Mutating a nanobody against a KTSC domain-containing protein

The starting design is a 124-residue nanobody that sits against the strands and neighbouring loops of its target, a KTSC domain-containing protein from Oenococcus oeni. All structures here are predicted, and every change in binding is a computational model's assessment of those structures, not a measurement. Residues are numbered sequentially along each chain, without an antibody numbering scheme.

The target sequence is: MEFRKVMSNNINHVGYDQNTGKLTVIFRDGRVYSYGNIAFKTYYSFINATSIGRYFAIYIKHRPYQRGY

The starting nanobody is: EVQLVESGGGVVQPGGSLRLSCAASGFTSDIINMYWYRQAAGIERELIASITDRGRTYYVDSVKGRFTISRDNSENTMYLQMNSLRAEDTGLYYCTAAELIDLSGNTVRVTPYWGQGTLVTVSS

Structure prediction before any mutation:
Amino acid sequence: MEFRKVMSNNINHVGYDQNTGKLTVIFRDGRVYSYGNIAFKTYYSFINATSIGRYFAIYIKHRPYQRGY
Amino acid sequence: EVQLVESGGGVVQPGGSLRLSCAASGFTSDIINMYWYRQAAGIERELIASITDRGRTYYVDSVKGRFTISRDNSENTMYLQMNSLRAEDTGLYYCTAAELIDLSGNTVRVTPYWGQGTLVTVSS
Repeated sequence: MEFRKVMSNNINHVGYDQNTGKLTVIFRDGRVYSYGNIAFKTYYSFINATSIGRYFAIYIKHRPYQRGY
Repeated sequence: EVQLVESGGGVVQPGGSLRLSCAASGFTSDIINMYWYRQAAGIERELIASITDRGRTYYVDSVKGRFTISRDNSENTMYLQMNSLRAEDTGLYYCTAAELIDLSGNTVRVTPYWGQGTLVTVSS
């Protein structure tokens, strides 16, 4: 799966599968969280946000998730 | 040919200890993260601990203070020391390793690989 390197104190890589709507976030401490039903527009805004960490905290963190890939 | 081979599972009484090992081979690129998952009967597989290539660790609350993950990067081997084992720790323990391949620019490929699992039974 392809991921983007992002500039954040806590988040290392962000991946998105457009076929399934699955967003995968890899943290610098090795944690991995997978979020379902994420629109492409949300992913695009996330990886282009001025603050990746703040965007995650506001728009993504609270959504249903699964730990791991 | 990527392989992850877990070992060290067995039967132990409550309060006992086990040490699991996961030997990784066949990787041609960096392994950035390694993980232990566990699966109890009738439950979805859950991540319980992780360690990065720089040695940073994470534990879920149910095992924190009792389990210790460690890694020998020279041997691509990961360990899980399990102390103060409880009946609810019973399950299949899977090793996972994430291989990172740089593509170009800001893009990387991350591929998680899975072991076959080693059984841990905590029974009085």

The nanobody's CDR3 runs alongside the target's first strand, where binder residues N106, V108 and V110 form backbone-to-backbone hydrogen bonds with target K5, F3 and M1, respectively. Nearby, binder D102 makes a salt bridge with target K5, and binder L103 and T107 rest against target E2. The target's terminal residue, Y69, meets binder Y35, A98 and P112. CDR2 covers target D29 and R31, and framework residue V60 touches target R67. Each mutant is made from, and compared with, the best design so far, called the working design.

The first mutant, R109L in CDR3, scores below the working design. The arginine only grazes target M1 and E2, and the leucine mutant cannot be placed reliably on the target. One possible reason is that a positive charge is useful beside the acidic E2 even without close contact.

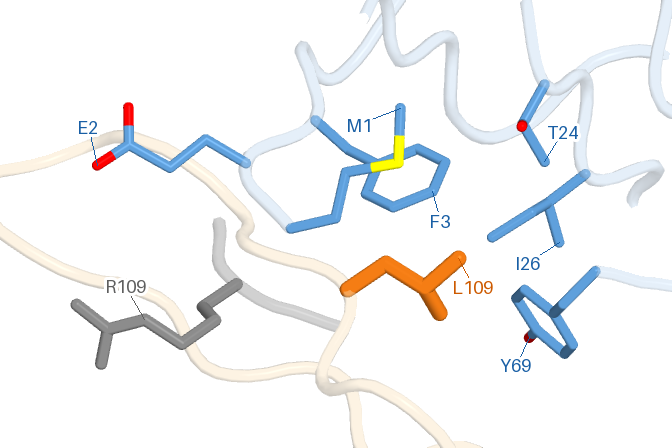
R109L laid onto the earlier design's pose, with the old side chain in gray, the new one in orange and target residues, including M1, E2 and F3, in blue. In every panel, a dashed line is a polar contact in that particular model; only those that persist from model to model count as bonds in the text.

V110M, at the next position, brings a large predicted loss. The valine pairs its backbone with target M1 and sets its side chain against target F3, I26 and Y69. With methionine, no dependable arrangement emerges. Both residues are hydrophobic, so shape is the likelier problem: a long, flexible chain may fit poorly where a compact, branched one sits.

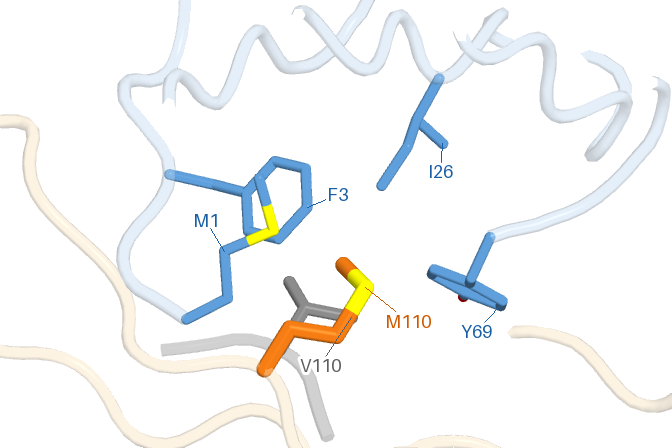
V110M with target M1, F3, I26 and Y69.

The CDR2 mutation R56N scores about level with the working design and is not kept. Arginine lies against target D29, whereas the shorter asparagine only brushes target R28 and D29. Giving up both the packing and the charge costs little, which suggests that this contact is peripheral.

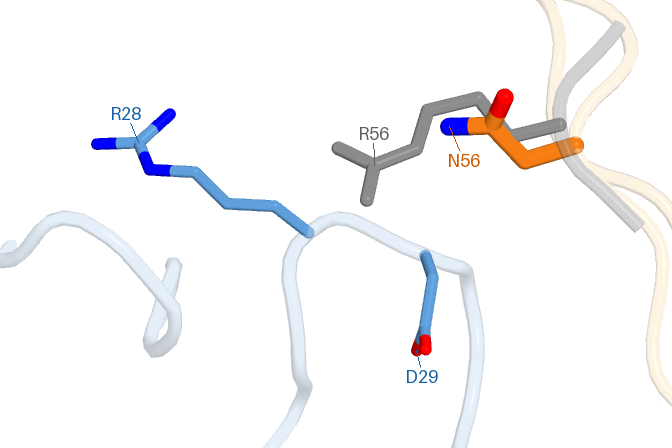
R56N beside target R28 and D29.

With N33V in CDR1, the modelled interface deteriorates. The asparagine makes only slight contact with target I26 and G30, and the mutant's position on the target is uncertain. Valine might seem a good partner for I26, but it removes a polar amide and adds a branch next to the backbone. The contacts do not show whether either change is responsible.

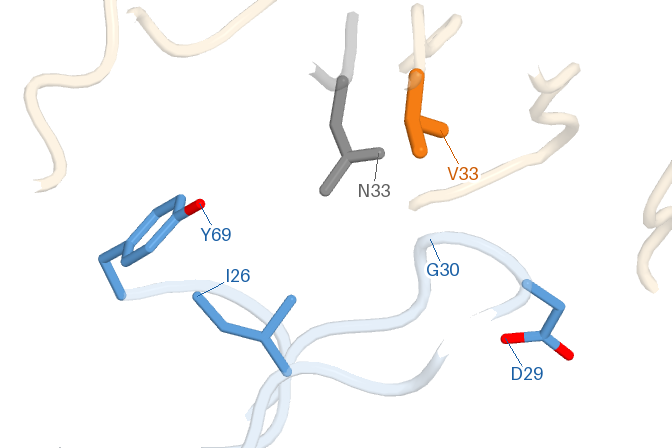
N33V near target I26, D29, G30 and Y69.

The predicted effect of N106G in CDR3 is strongly negative. The asparagine bonds to target K5 through its backbone, which glycine could do too, yet the mutant has no well-defined binding mode. Glycine allows many more backbone conformations, so it may loosen the loop where it joins the target strand.

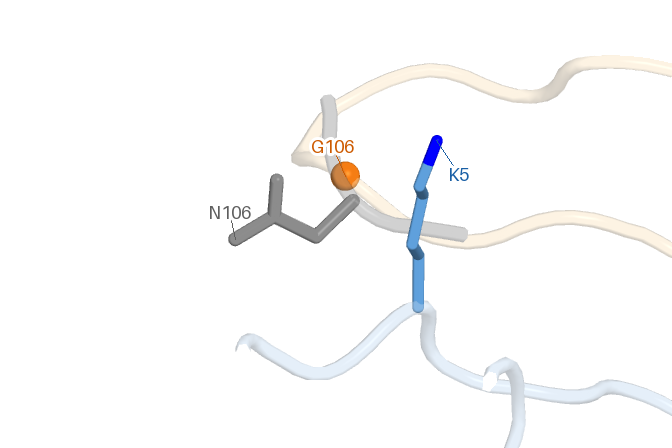
N106G next to target K5.

T52N, in CDR2, scores far below the working design. Threonine rests against D29 in a target loop, while the asparagine mutant yields no trustworthy complex. Since both side chains are polar, the site may prefer threonine's shorter, branched shape to an amide that projects farther.

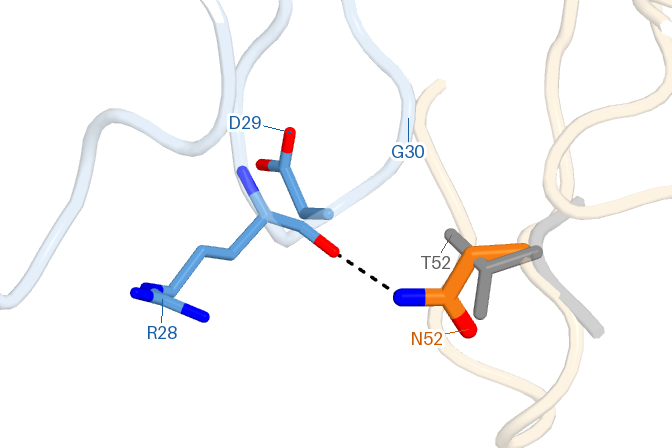
T52N with target R28, D29 and G30.

Y35K in CDR1 produces neither a clear predicted gain nor a loss. The tyrosine lies against target V32 and Y69 and hydrogen-bonds to the latter. Lysine keeps contact with Y69 and bonds to the backbone of target G68 and Y69, and the nanobody shifts. Binder N33 gains a bond to the backbone of target Y69, while binder T52 bonds to the backbone of target D29 and meets target G30. In exchange, binder Y58 leaves target R31 and binder V110 leaves target I26. These changes appear to cancel, and the working design keeps its tyrosine.

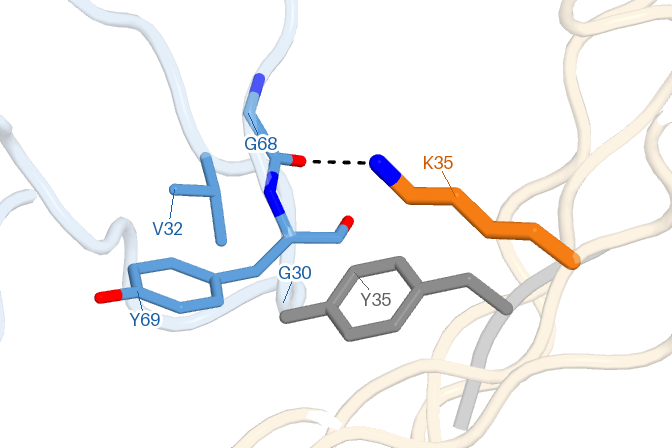
Y35K among target G30, V32, G68 and Y69.

Back in CDR3, V108W makes the modelled interface deteriorate sharply. The valine pairs with the backbone of target F3 and nestles against target F3, K5 and H13. The tryptophan mutant cannot be positioned with confidence. Its large indole ring probably lacks room while the backbones stay close enough to pair.

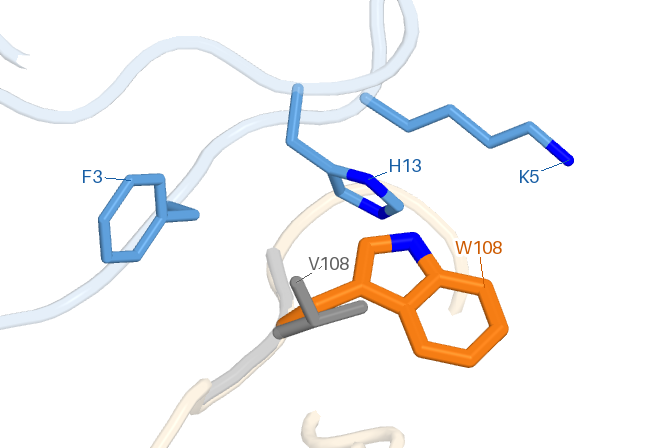
V108W with target F3, K5 and H13.

N106Q leaves the prediction essentially unchanged and is not carried forward. Glutamine makes the same backbone hydrogen bond to target K5 as asparagine. Read alongside N106G, this suggests that the exact length of the side chain matters less than having one to restrain the loop.

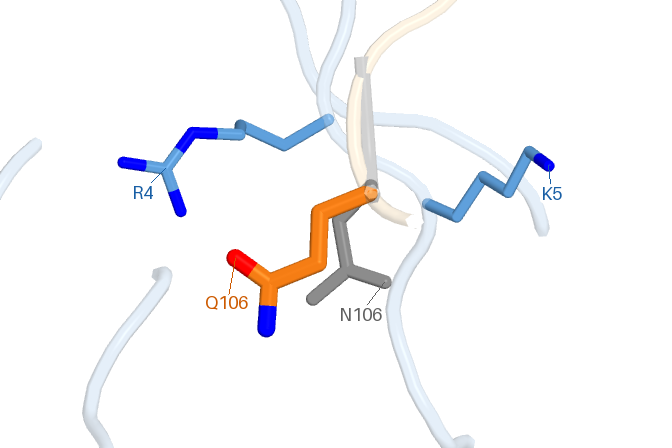
N106Q beside target R4 and K5.

A98Y, near the start of CDR3, gives a large predicted loss. Alanine's methyl group touches target Y69, and no reliable placement is found once it becomes tyrosine. Binder Y35 and P112 also gather around that target residue, so another aromatic ring may crowd an already occupied space.

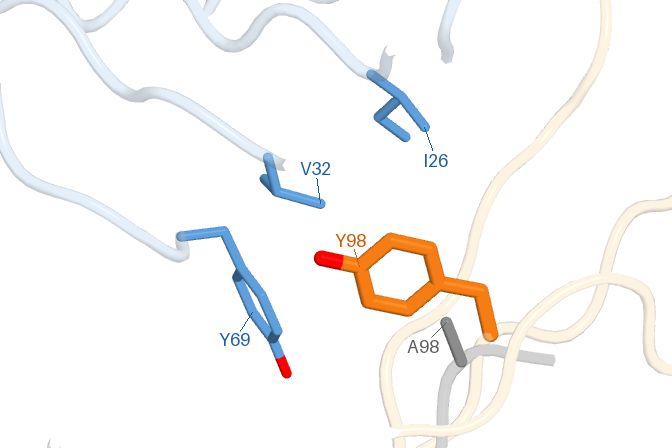
A98Y near target I26, V32 and Y69.

For L103N, also in CDR3, the predicted effect is strongly negative. Leucine lies against target E2, whereas the mutant's contacts cannot be assigned with confidence. Glutamate is charged at its tip but has nonpolar carbons along its stem, and leucine may cover these better than a polar amide can.

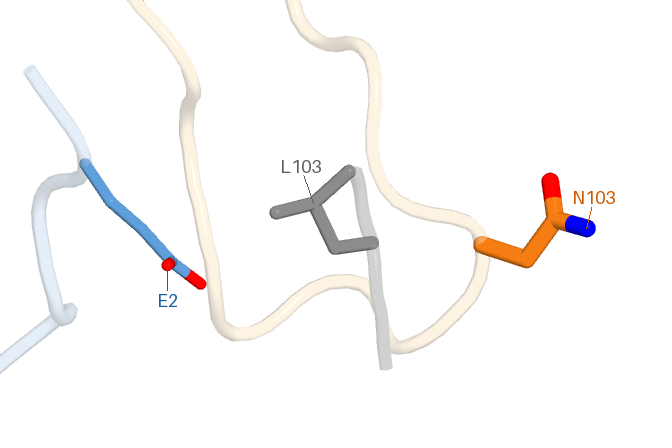
L103N next to target E2.

V110T scores far below the working design. In place of valine's contacts with target M1, F3, I26 and Y69, there is no clearly defined complex. Threonine has almost the same shape as valine, with a hydroxyl replacing a methyl. The likely penalty is therefore chemical, since a hydroxyl buried among hydrophobic groups gives up its bonds to water for little return.

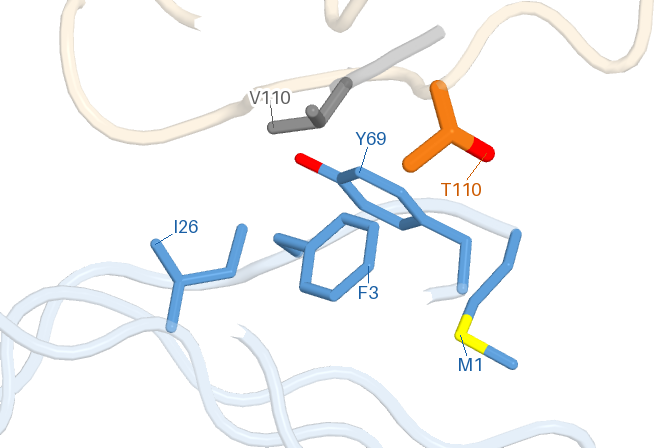
V110T among target M1, F3, I26 and Y69.

S50L in CDR2 leads to a predicted loss. The serine sits at the edge of contact with target D29, G30 and R31, and how the leucine mutant would sit is unresolved. Light contact need not imply a cavity to fill, and leucine may be too bulky or too nonpolar for this stretch of the target.

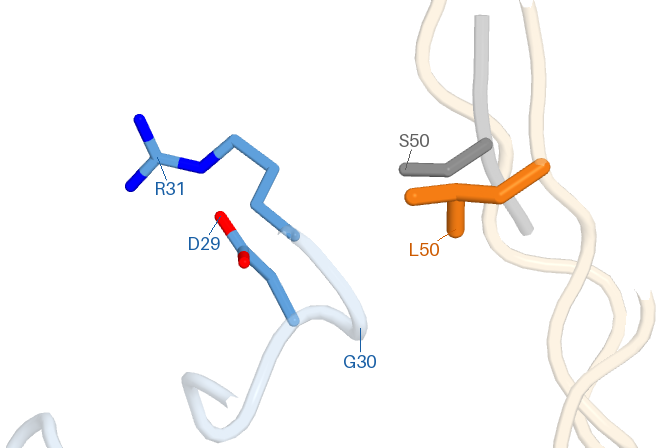
S50L beside target D29, G30 and R31.

With R109I, the modelled interface deteriorates greatly. Arginine's glancing contact with target M1 and E2 again gives way to an uncertain placement. Isoleucine generally suits strands, but like leucine it removes the charge near E2, which supports the inference that this position prefers a polar or positive residue.

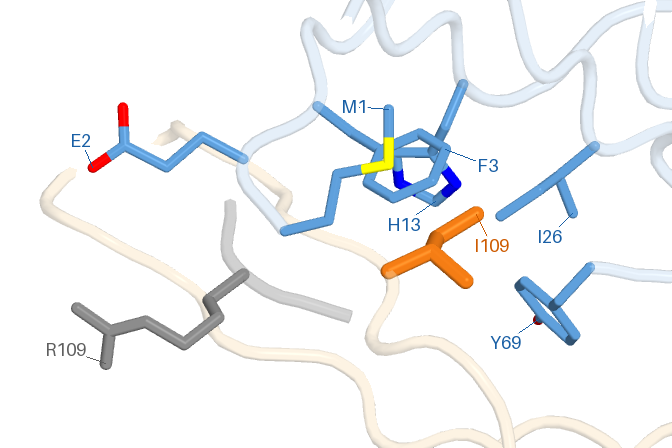
R109I laid onto the earlier design's pose, with target residues including M1, E2 and F3.

The predicted effect of V108P is strongly negative. Valine bonds to the backbone of target F3 and contacts target F3, K5 and H13, while the proline mutant settles into no convincing position. Proline has no backbone amide hydrogen and restricts the chain's geometry, so it probably disrupts the strand pairing.

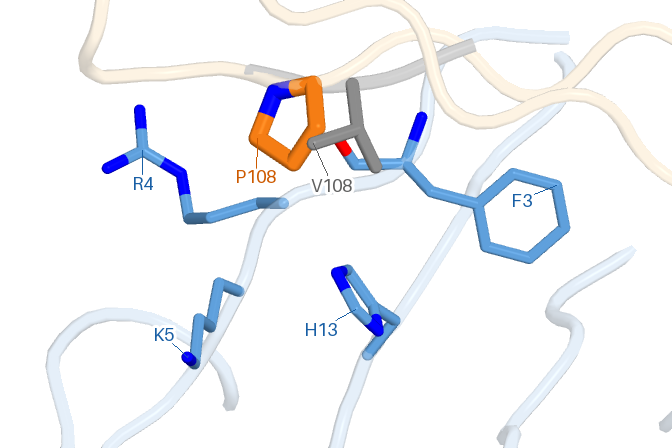
V108P with target F3, R4, K5 and H13.

V110I brings a large predicted gain and becomes the working design. Isoleucine retains the backbone bond to target M1 and the packing against target F3, I26 and Y69. It also reaches target H13, which binder V108 no longer packs against. The mutations at position 110 can now be read together: methionine is hydrophobic but unbranched, threonine is branched but polar, and isoleucine keeps both of valine's properties while adding a carbon. That small extension appears to fill the site more completely.

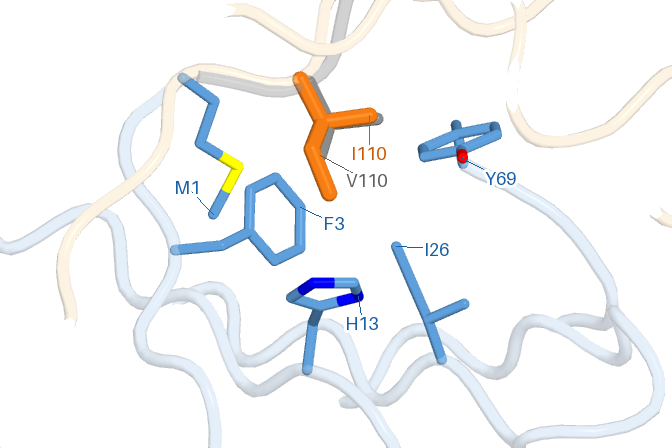
V110I among target M1, F3, H13, I26 and Y69.

L100I, made in CDR3 on top of V110I, scores above the working design and is carried forward. Leucine and isoleucine alike only skim target H13, so the contacts do not explain the gain. Moving the branch closer to the backbone might help the loop hold its shape.

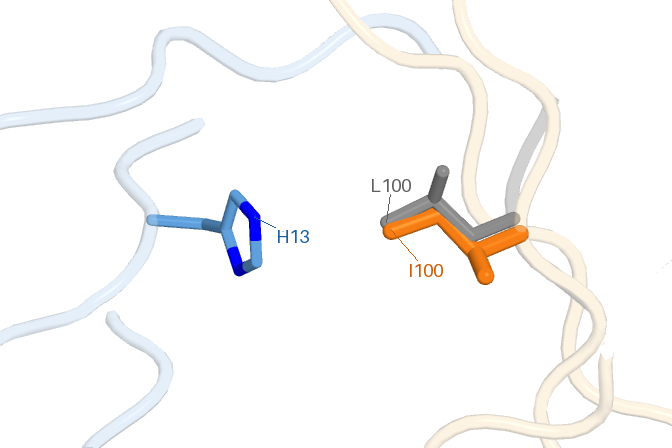
L100I next to target H13.

N106G, now made in the design carrying V110I and L100I, again gives a large predicted loss. This time the complex can be modelled, and glycine keeps the backbone bond to target K5. The differences lie elsewhere: binder Y35 loses a bond to the backbone of target G30, and binder S50 loses both its bond to the backbone of target D29 and its packing against G30. Binder A98 gains contact with target Y69. A more flexible CDR3 may thus alter how the whole nanobody is seated, even when the local bond survives.

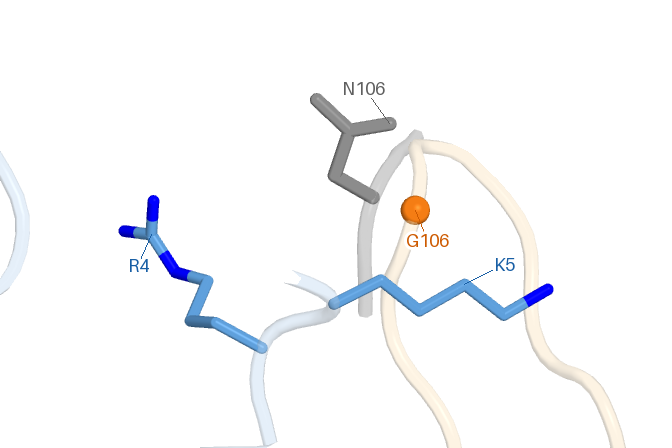
N106G beside target R4 and K5.

N33D in CDR1 scores far below the working design. Aspartate, like asparagine, makes only marginal contact with target I26 and G30. Binder Y58 gains a hydrogen bond to target R67, but binder Y35 loses its bond to the backbone of target G30. A negative charge may be poorly tolerated in this setting. Together with N33V, the result suggests a preference for a side chain that is polar but neutral.

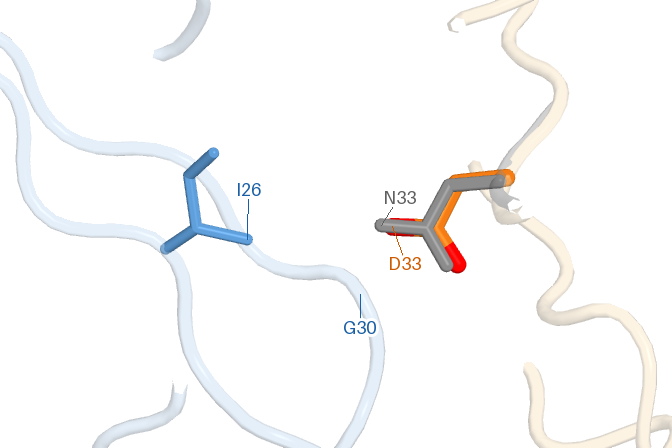
N33D near target I26 and G30.

The best design overall carries L100I and V110I. It scores far above the starting nanobody, and its interface is predicted with moderate confidence.

Its sequence is: EVQLVESGGGVVQPGGSLRLSCAASGFTSDIINMYWYRQAAGIERELIASITDRGRTYYVDSVKGRFTISRDNSENTMYLQMNSLRAEDTGLYYCTAAEIIDLSGNTVRITPYWGQGTLVTVSS

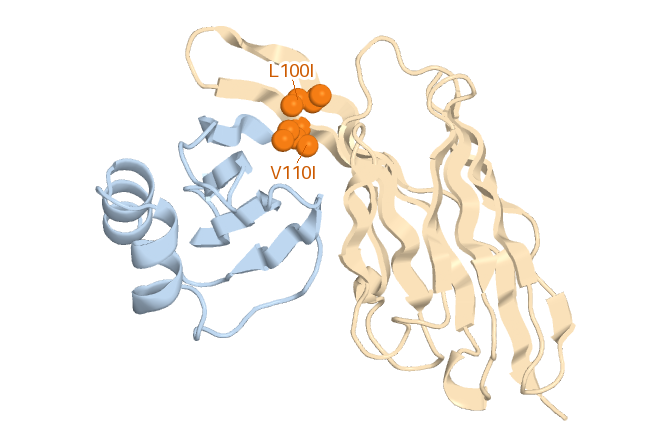
The whole final complex, with the target in pale blue, the binder in pale orange and the side chains introduced by L100I and V110I as orange spheres.

Against this target, the predictions favor a CDR3 whose backbone at positions 106, 108 and 110 pairs with target K5, F3 and M1. Position 110 does best with a branched hydrophobic side chain, isoleucine, against target F3, H13 and Y69. Position 108 suits a compact valine, and position 106 accepts asparagine or glutamine. Around this core, the favored design has isoleucine at 100, leucine at 103 against target E2, and salt bridges from binder D102 to target K5 and from binder R109 to target E2.

Toward target D29, G30 and Y69, the predictions favor keeping the binder's small or neutral polar residues N33, S50, T52 and A98. There is more freedom at binder position 56, which tolerates asparagine, and at 35, where lysine serves about as well as tyrosine in a shifted pose. In the binder, the predictions argue against glycine at 106, proline at 108, much added bulk at 50, 98 or 108, asparagine at 52 or 103, methionine or threonine at 110, valine or aspartate at 33, and aliphatic replacements for R109. Both predicted gains come from small adjustments to CDR3 side chains that are already hydrophobic.